The target is a bacterial phage head-tail adaptor: MNPGELNCRITLLAEVKTADGQGGYETEYVSRAALWAKIMPVTAKTTDQYEQMTPEILYRIIIRYRRDVAVTDRIQYGSREFEQIGPPVDIEEKHAYLRLECREVVADAADD

The starting binder is a nanobody, numbered sequentially along its chain: EVQLVESGGGLVQAGGSLRLSCVASGITIENHAMAWYRQPPGNERDWVATIDKNLTAYADSVKGRFTVSRDNAKNTLYLQMNSLEPEDTATYYCWDNRYDIWGQGTLVTVSS

Structure prediction before any mutation:
């Protein structure tokens, strides 16, 4: 990996669960780091619970190695937000770069 | 001149408490996402805690023992550290997300 390829400025978001006053929790995200990343779309196919096999764009996000990334962290890039679909991977166990496998978080569209 | 200056570090016995301060000058930190990090001897910086508006998030290793807070009138970020363990020994840094700036650090040594 060439460090110059990390050209997207992202924010790492930590998960916060806040009691909602009704015995449940609301999940929110707060900024915990700003860093450079490479963001790559990766096409995959998934079968949802409604039996539709659909193409899905997943994202591989590469950052410099760090040991403090939790699987619950999200990634923000501009107005876009990504959630991890598995734990961070130390590429080749070299402690140089992490690979984050992500899905983009989309807000539900307003009902048409 | 924009600066963050940490203070309050020192030597403390295990089980003790310390309060760290991070005073900002040249900027107003109200409503900024801000964080504490720590760098154990010979290791990389690890995220410790974030405050973003009124939300707080903590690394698992410090949950229930550390509390991050902010006093907007004094333009100061705090880290209250209770029930300190030798593993908490590190240089502690504050970080402001909006300006992506760091303080110089304050050393905390926890002896057994």
């Amino acid at each position: 990996m060439n460090p110059g390829e990390l050209n997207c400025r992202i924010t790492l978001l930590a998960e916060v669960k806040t009691a909602d006053g009704q015995g449940g929790y609301e999940t929110e995200y707060v900024s915990r780091a700003a860093l450079w990343a490479k963001i790559m779309p990766v096409t995959a196919k998934t079968t949802d619970q409604y039996e539709q096999m659909t193409p899905e764009i997943l994202y591989r996000i590469i950052i410099r190695y760090r040991r403090d990334v939790a699987v619950t962290d999200r990634i923000q890039y501009g107005s876009r937000e990504f959630e991890q679909i598995g734990p961070p991977v130390d590429i080749e166990e070299k402690h140089a770069y992490l690979r984050l496998e992500c899905r983009e978080v989309v807000a539900d569209a307003a009902d048409d | 001149e924009v600066q963050l200056v940490e203070s309050g570090g020192g030597l403390v016995q295990a089980g003790g408490s310390l309060r760290l301060s991070c005073v900002a000058s040249g900027i107003t930190i109200e409503n900024h996402a801000m964080a504490w990090y720590r760098q154990p001897p010979g290791n990389e910086r690890d995220w410790v805690a974030t405050i973003d508006k009124n939300l707080t998030a903590y690394a698992d290793s410090v949950k229930g023992r550390f509390t991050v807070s902010r006093d907007n009138a004094k333009n100061t970020l705090y880290l209250q550290m209770n029930s300190l363990e030798p593993e908490d020994t590190a240089t502690y840094y504050c970080w402001d997300n909006r300006y992506d700036i760091w303080g110089q650090g304050t050393l905390v040594t926890v002896s057994s």

All structures and binding effects here are computed predictions that experiments would have to confirm.

## Thr50Asn

The Thr50Asn mutant is predicted to bind far worse than the starting design, our first reference. The binder's Thr50, in CDR2, rests against target Val30 and hydrogen-bonds to the backbone of target Ser31. With asparagine, no reliable complex emerges. It can still form hydrogen bonds, but may miss the fit of threonine's compact, branched side chain.

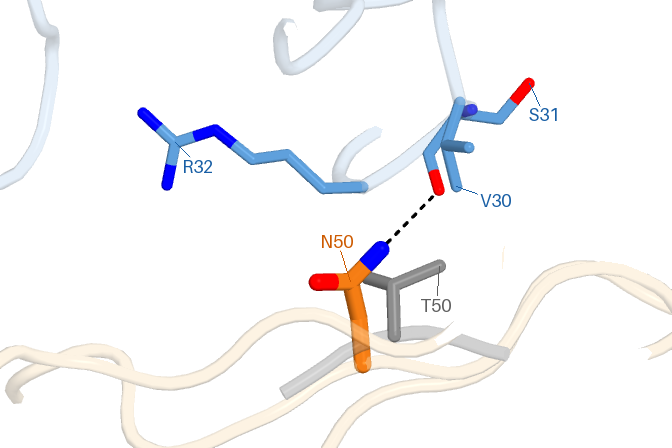
Thr50Asn, with the old side chain in gray, the new in orange, and target Val30, Ser31 and Arg32 in blue. In every panel, a dashed line is a polar contact in that particular model; the text follows the consensus of the predictions, so the two can differ.

## Thr56Ile

The binder bearing Thr56Ile is expected to stick much less well than the reference. This CDR2 threonine only grazes target Val16, and the mutant cannot be placed with confidence. So light a contact does not explain the loss.

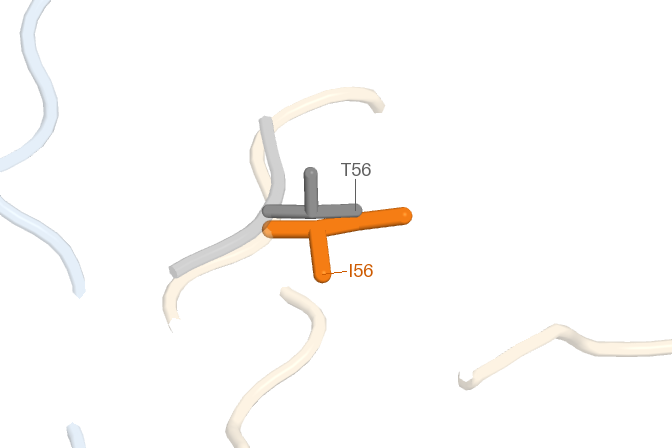
Thr56Ile, with no target residue close enough to draw.

## Thr50Val, Asp52Phe and Asp100Pro

Together, Thr50Val, Asp52Phe and Asp100Pro produce a large predicted loss in binding. In the reference, binder Thr50 and Asp52 lean on target Val30, while Asp100 in CDR3 forms a salt bridge with target Arg9. The mutant has no dependable bound structure. Valine lacks threonine's hydroxyl and proline lacks aspartate's charge, but the blame cannot be divided.

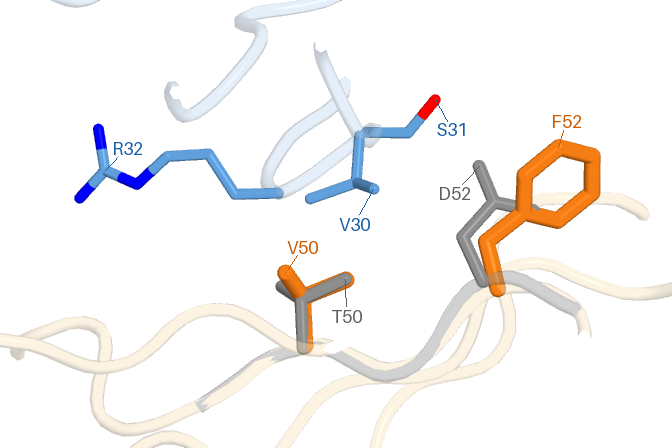
Thr50Val and Asp52Phe, overlaid on the reference pose beside target Val30, Ser31 and Arg32.

## Asp52Gln

Compared with the reference, the Asp52Gln mutant has better computed binding. Glutamine keeps this CDR2 position's contact with target Val30 and adds a hydrogen bond to the backbone of target Ser31. Its longer reach and its amide, which can donate a hydrogen bond, probably suit the exposed strand. This mutant becomes the reference.

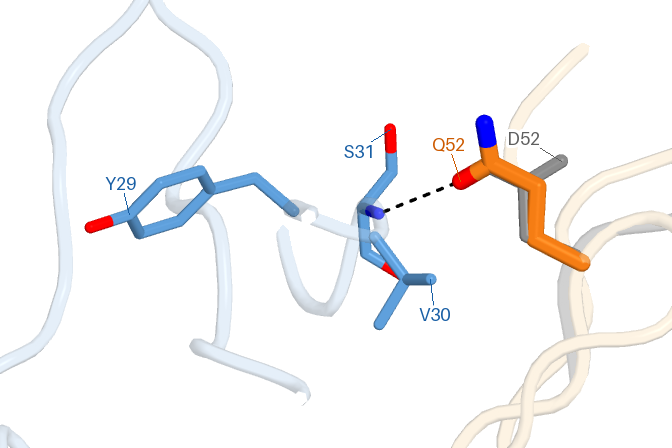
Asp52Gln beside target Tyr29, Val30 and Ser31.

## Ala33Gly

With Ala33Gly, the binder is predicted to hold the target less well than the reference. The CDR1 alanine brushes target Ser31, whereas glycine makes no lasting contact. Binder Gln52 and Asn97 gain hydrogen bonds to that serine, but the lost methyl group or a looser loop may outweigh them.

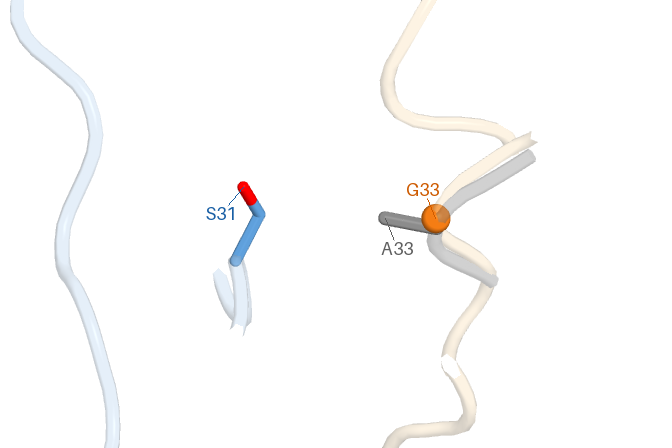
Ala33Gly beside target Ser31.

## Thr28Ile

Introduced into the reference, Thr28Ile leaves modelled binding about the same. Neither side chain at this CDR1 position stays in contact with the target, which probably explains the indifference. The substitution is not kept.

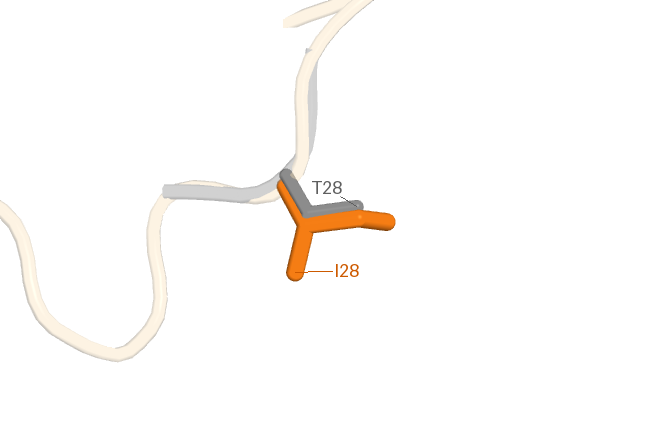
Thr28Ile, with no target residue near enough to show.

## Gln52His

The Gln52His mutant comes out far below the reference in predicted binding. Histidine still lies against target Val30 but loses the hydrogen bond to the backbone of target Ser31, and a new bond from binder Asn97 to that serine does not compensate. The rigid ring may be unable to aim a polar atom as glutamine does.

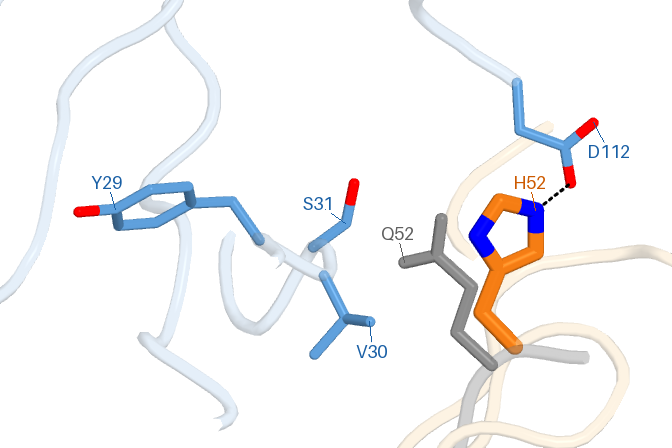
Gln52His with target Tyr29, Val30, Ser31 and Asp112.

## Thr50Asp, Leu55Ser and Asp100Glu

The binder carrying Thr50Asp, Leu55Ser and Asp100Glu is expected to stick far worse than the reference. It finds no convincing position on the target. Asp50 would put a charge beside the nonpolar target Val30, and Ser55 replaces a CDR2 leucine that covers target Glu28 and Val30. Either could hurt, as could lengthening the acid that pairs with target Arg9.

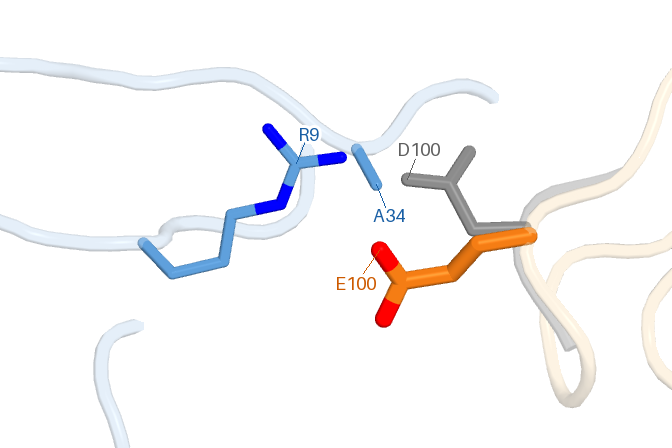
Asp100Glu, overlaid on the reference pose near target Arg9 and Ala34.

## Ala57Phe

Ala57Phe produces a steep drop in computed binding. The reference's CDR2 alanine lightly touches target Ala14, Val16 and Val30. That nonpolar patch might seem to invite an aromatic ring, but the mutant yields no trustworthy complex, perhaps because there is too little room.

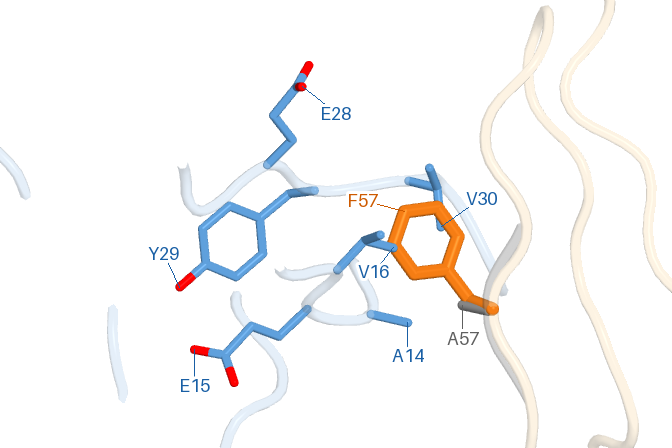
Ala57Phe, overlaid on the reference pose among target Ala14, Glu15, Val16, Glu28, Tyr29 and Val30.

## Ala33Asp

Set against the reference, Ala33Asp is predicted to bind far worse. A charged group replaces the methyl beside target Ser31, and the binder's placement becomes uncertain. Since glycine also loses ground, this position seems to prefer a small, nonpolar side chain.

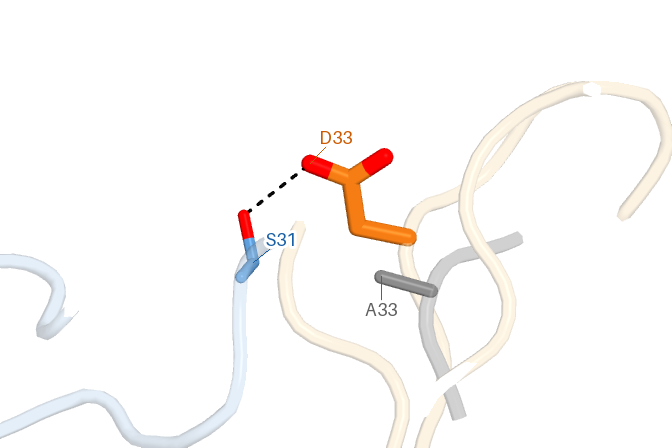
Ala33Asp beside target Ser31.

## Ala57Ser

The binder with Ala57Ser has a much weaker modelled grip than the reference. Serine keeps the faint contacts with target Ala14, Val16 and Val30 and also grazes Glu15, so the contacts do not account for the drop. A hydroxyl may be costly to bury here. Together with the phenylalanine result, this suggests that both size and polarity matter.

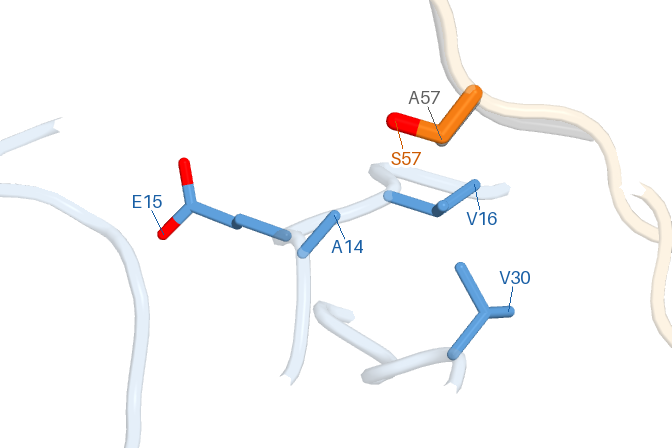
Ala57Ser with target Ala14, Glu15, Val16 and Val30.

## Thr28Ile, Met34Ile and Thr56Ile

Added to the reference, Thr28Ile, Met34Ile and Thr56Ile produce a predicted gain in binding. The contacts offer no explanation: CDR1 positions 28 and 34 have no persistent target contact before or after, and position 56 still just skims target Val16.

Thr28Ile alone is neutral, and Thr56Ile alone is very harmful in the starting design, which lacks Gln52. Met34Ile might adjust the nanobody's internal packing, but it is not tested separately and cannot take the credit. All three are carried into the new reference.

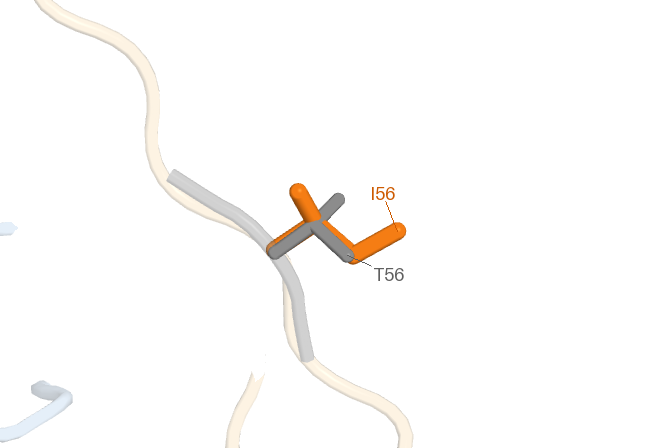
Thr56Ile in the triple mutant, with no target residue close enough to draw.

## Glu30Ser, Gln52Ala and Asn97Glu

The mutant combining Glu30Ser, Gln52Ala and Asn97Glu has worse computed binding than the reference. Binder position 30, in CDR1, makes no stable contact either way, and position 97, in CDR3, still rests on target Ser31. Ala52 keeps contact with target Val30 but gives up the backbone hydrogen bond. That echoes the histidine result, though the cause is not isolated here.

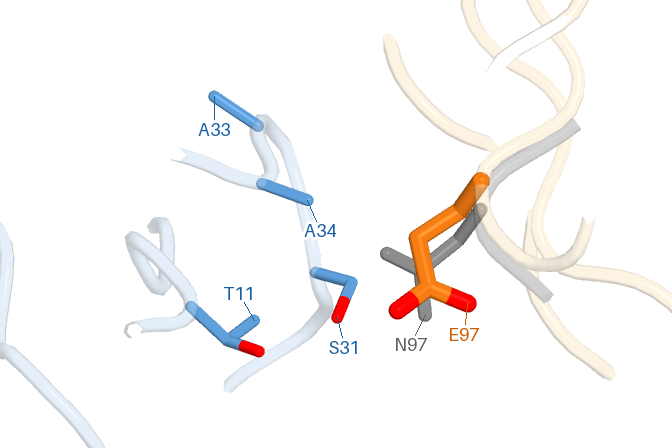
Asn97Glu with target Thr11, Ser31, Ala33 and Ala34.

## Ala33Thr, Thr50Val and Leu55Phe

Bearing Ala33Thr, Thr50Val and Leu55Phe, the binder is expected to stick far less well than the reference. The original residues all face the target strand from Glu28 to Ser31, and the mutant has no credible bound arrangement. Extra bulk at binder positions 33 and 55, or the missing hydroxyl at 50, could be responsible.

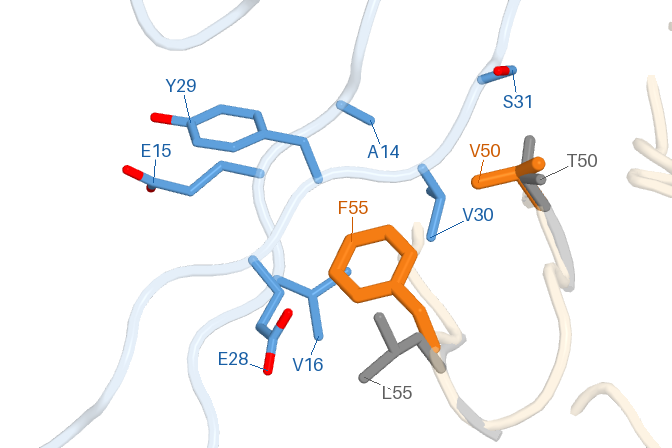
Leu55Phe and Thr50Val, overlaid on the reference pose near target residues including Val16, Glu28, Val30 and Ser31.

## Leu55Ser, Ile56Val and Asn97Ser

Introducing Leu55Ser, Ile56Val and Asn97Ser lowers predicted binding relative to the reference. Ser55 trades leucine's packing against target Glu28 and Val30 for a contact with Val16 and a hydrogen bond to Glu28. Binder Val56 still grazes target Val16, while Ser97 now only brushes target Ser31. Farther away, framework Asn43 loses its hydrogen bond and packing with target Arg67. The new contacts apparently do not repay these scattered losses.

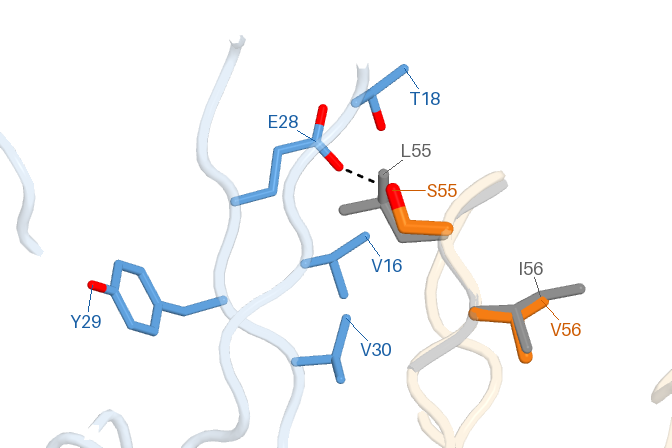
Leu55Ser and Ile56Val with target Val16, Thr18, Glu28, Tyr29 and Val30.

## Thr50Tyr, Trp95Gly and Asp100Asn

The mutant with Thr50Tyr, Trp95Gly and Asp100Asn is predicted to bind far worse than the reference. No reliable complex forms in the model, and each substitution is a plausible cause. Tyrosine may crowd target Val30 and Ser31, glycine removes the CDR3 ring that lies across target Arg32, Ala33 and Ala34, and asparagine cannot form the salt bridge with target Arg9.

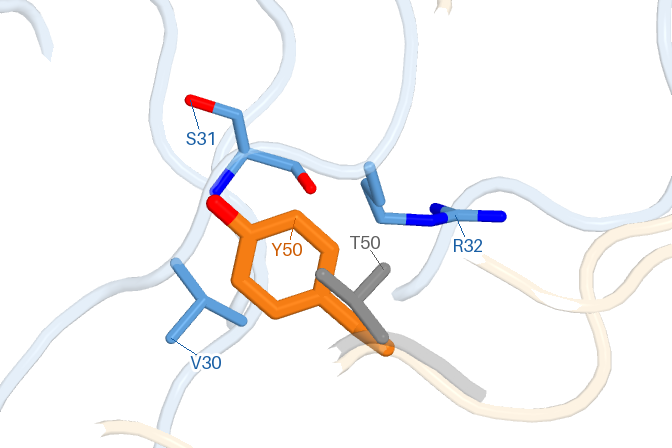
Thr50Tyr, overlaid on the reference pose beside target Val30, Ser31 and Arg32.

## What this target wants

The best design carries Thr28Ile, Met34Ile, Asp52Gln and Thr56Ile: EVQLVESGGGLVQAGGSLRLSCVASGIIIENHAIAWYRQPPGNERDWVATIQKNLIAYADSVKGRFTVSRDNAKNTLYLQMNSLEPEDTATYYCWDNRYDIWGQGTLVTVSS

It is predicted to bind far better than the starting nanobody, with moderate confidence in the modelled interface.

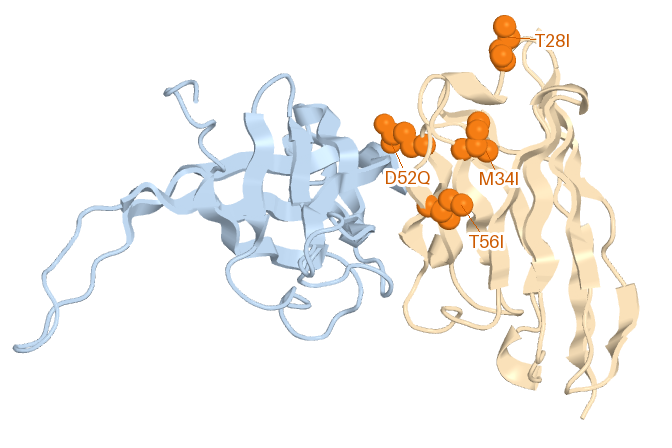
The final complex, with the target in pale blue, the binder in pale orange and the substituted side chains as orange spheres.

The predictions favor a binder whose CDR2 covers target Val30 while hydrogen-bonding to the backbone of target Ser31. Threonine at 50 and glutamine at 52 each do both. Every mutant that replaces Thr50 fares far worse, although only asparagine is tested alone, and glutamine beats both aspartate and histidine at 52. Around them, the preference is for alanine at binder positions 33 and 57 and, on evidence from combined substitutions only, leucine at 55.

In CDR3, the broad ring of Trp95 covers target Arg32 to Ala34, Asn97 meets target Ser31, and the acidic Asp100 pairs with target Arg9. The framework contributes too, though none of its contact residues is varied. Tyr37 hydrogen-bonds to target Arg66 and the Arg32 backbone, Asn43 and the acidic Asp46 engage target Arg67, and Trp47 lies against target Ala14 and Arg32.

The predictions argue against bulk or polarity at binder position 57, glycine or a negative charge at 33, and giving up the hydrogen bonds that positions 50 and 52 make to the target backbone. They support the isoleucines at 28, 34 and 56 only as a set, in a binder that already has Gln52.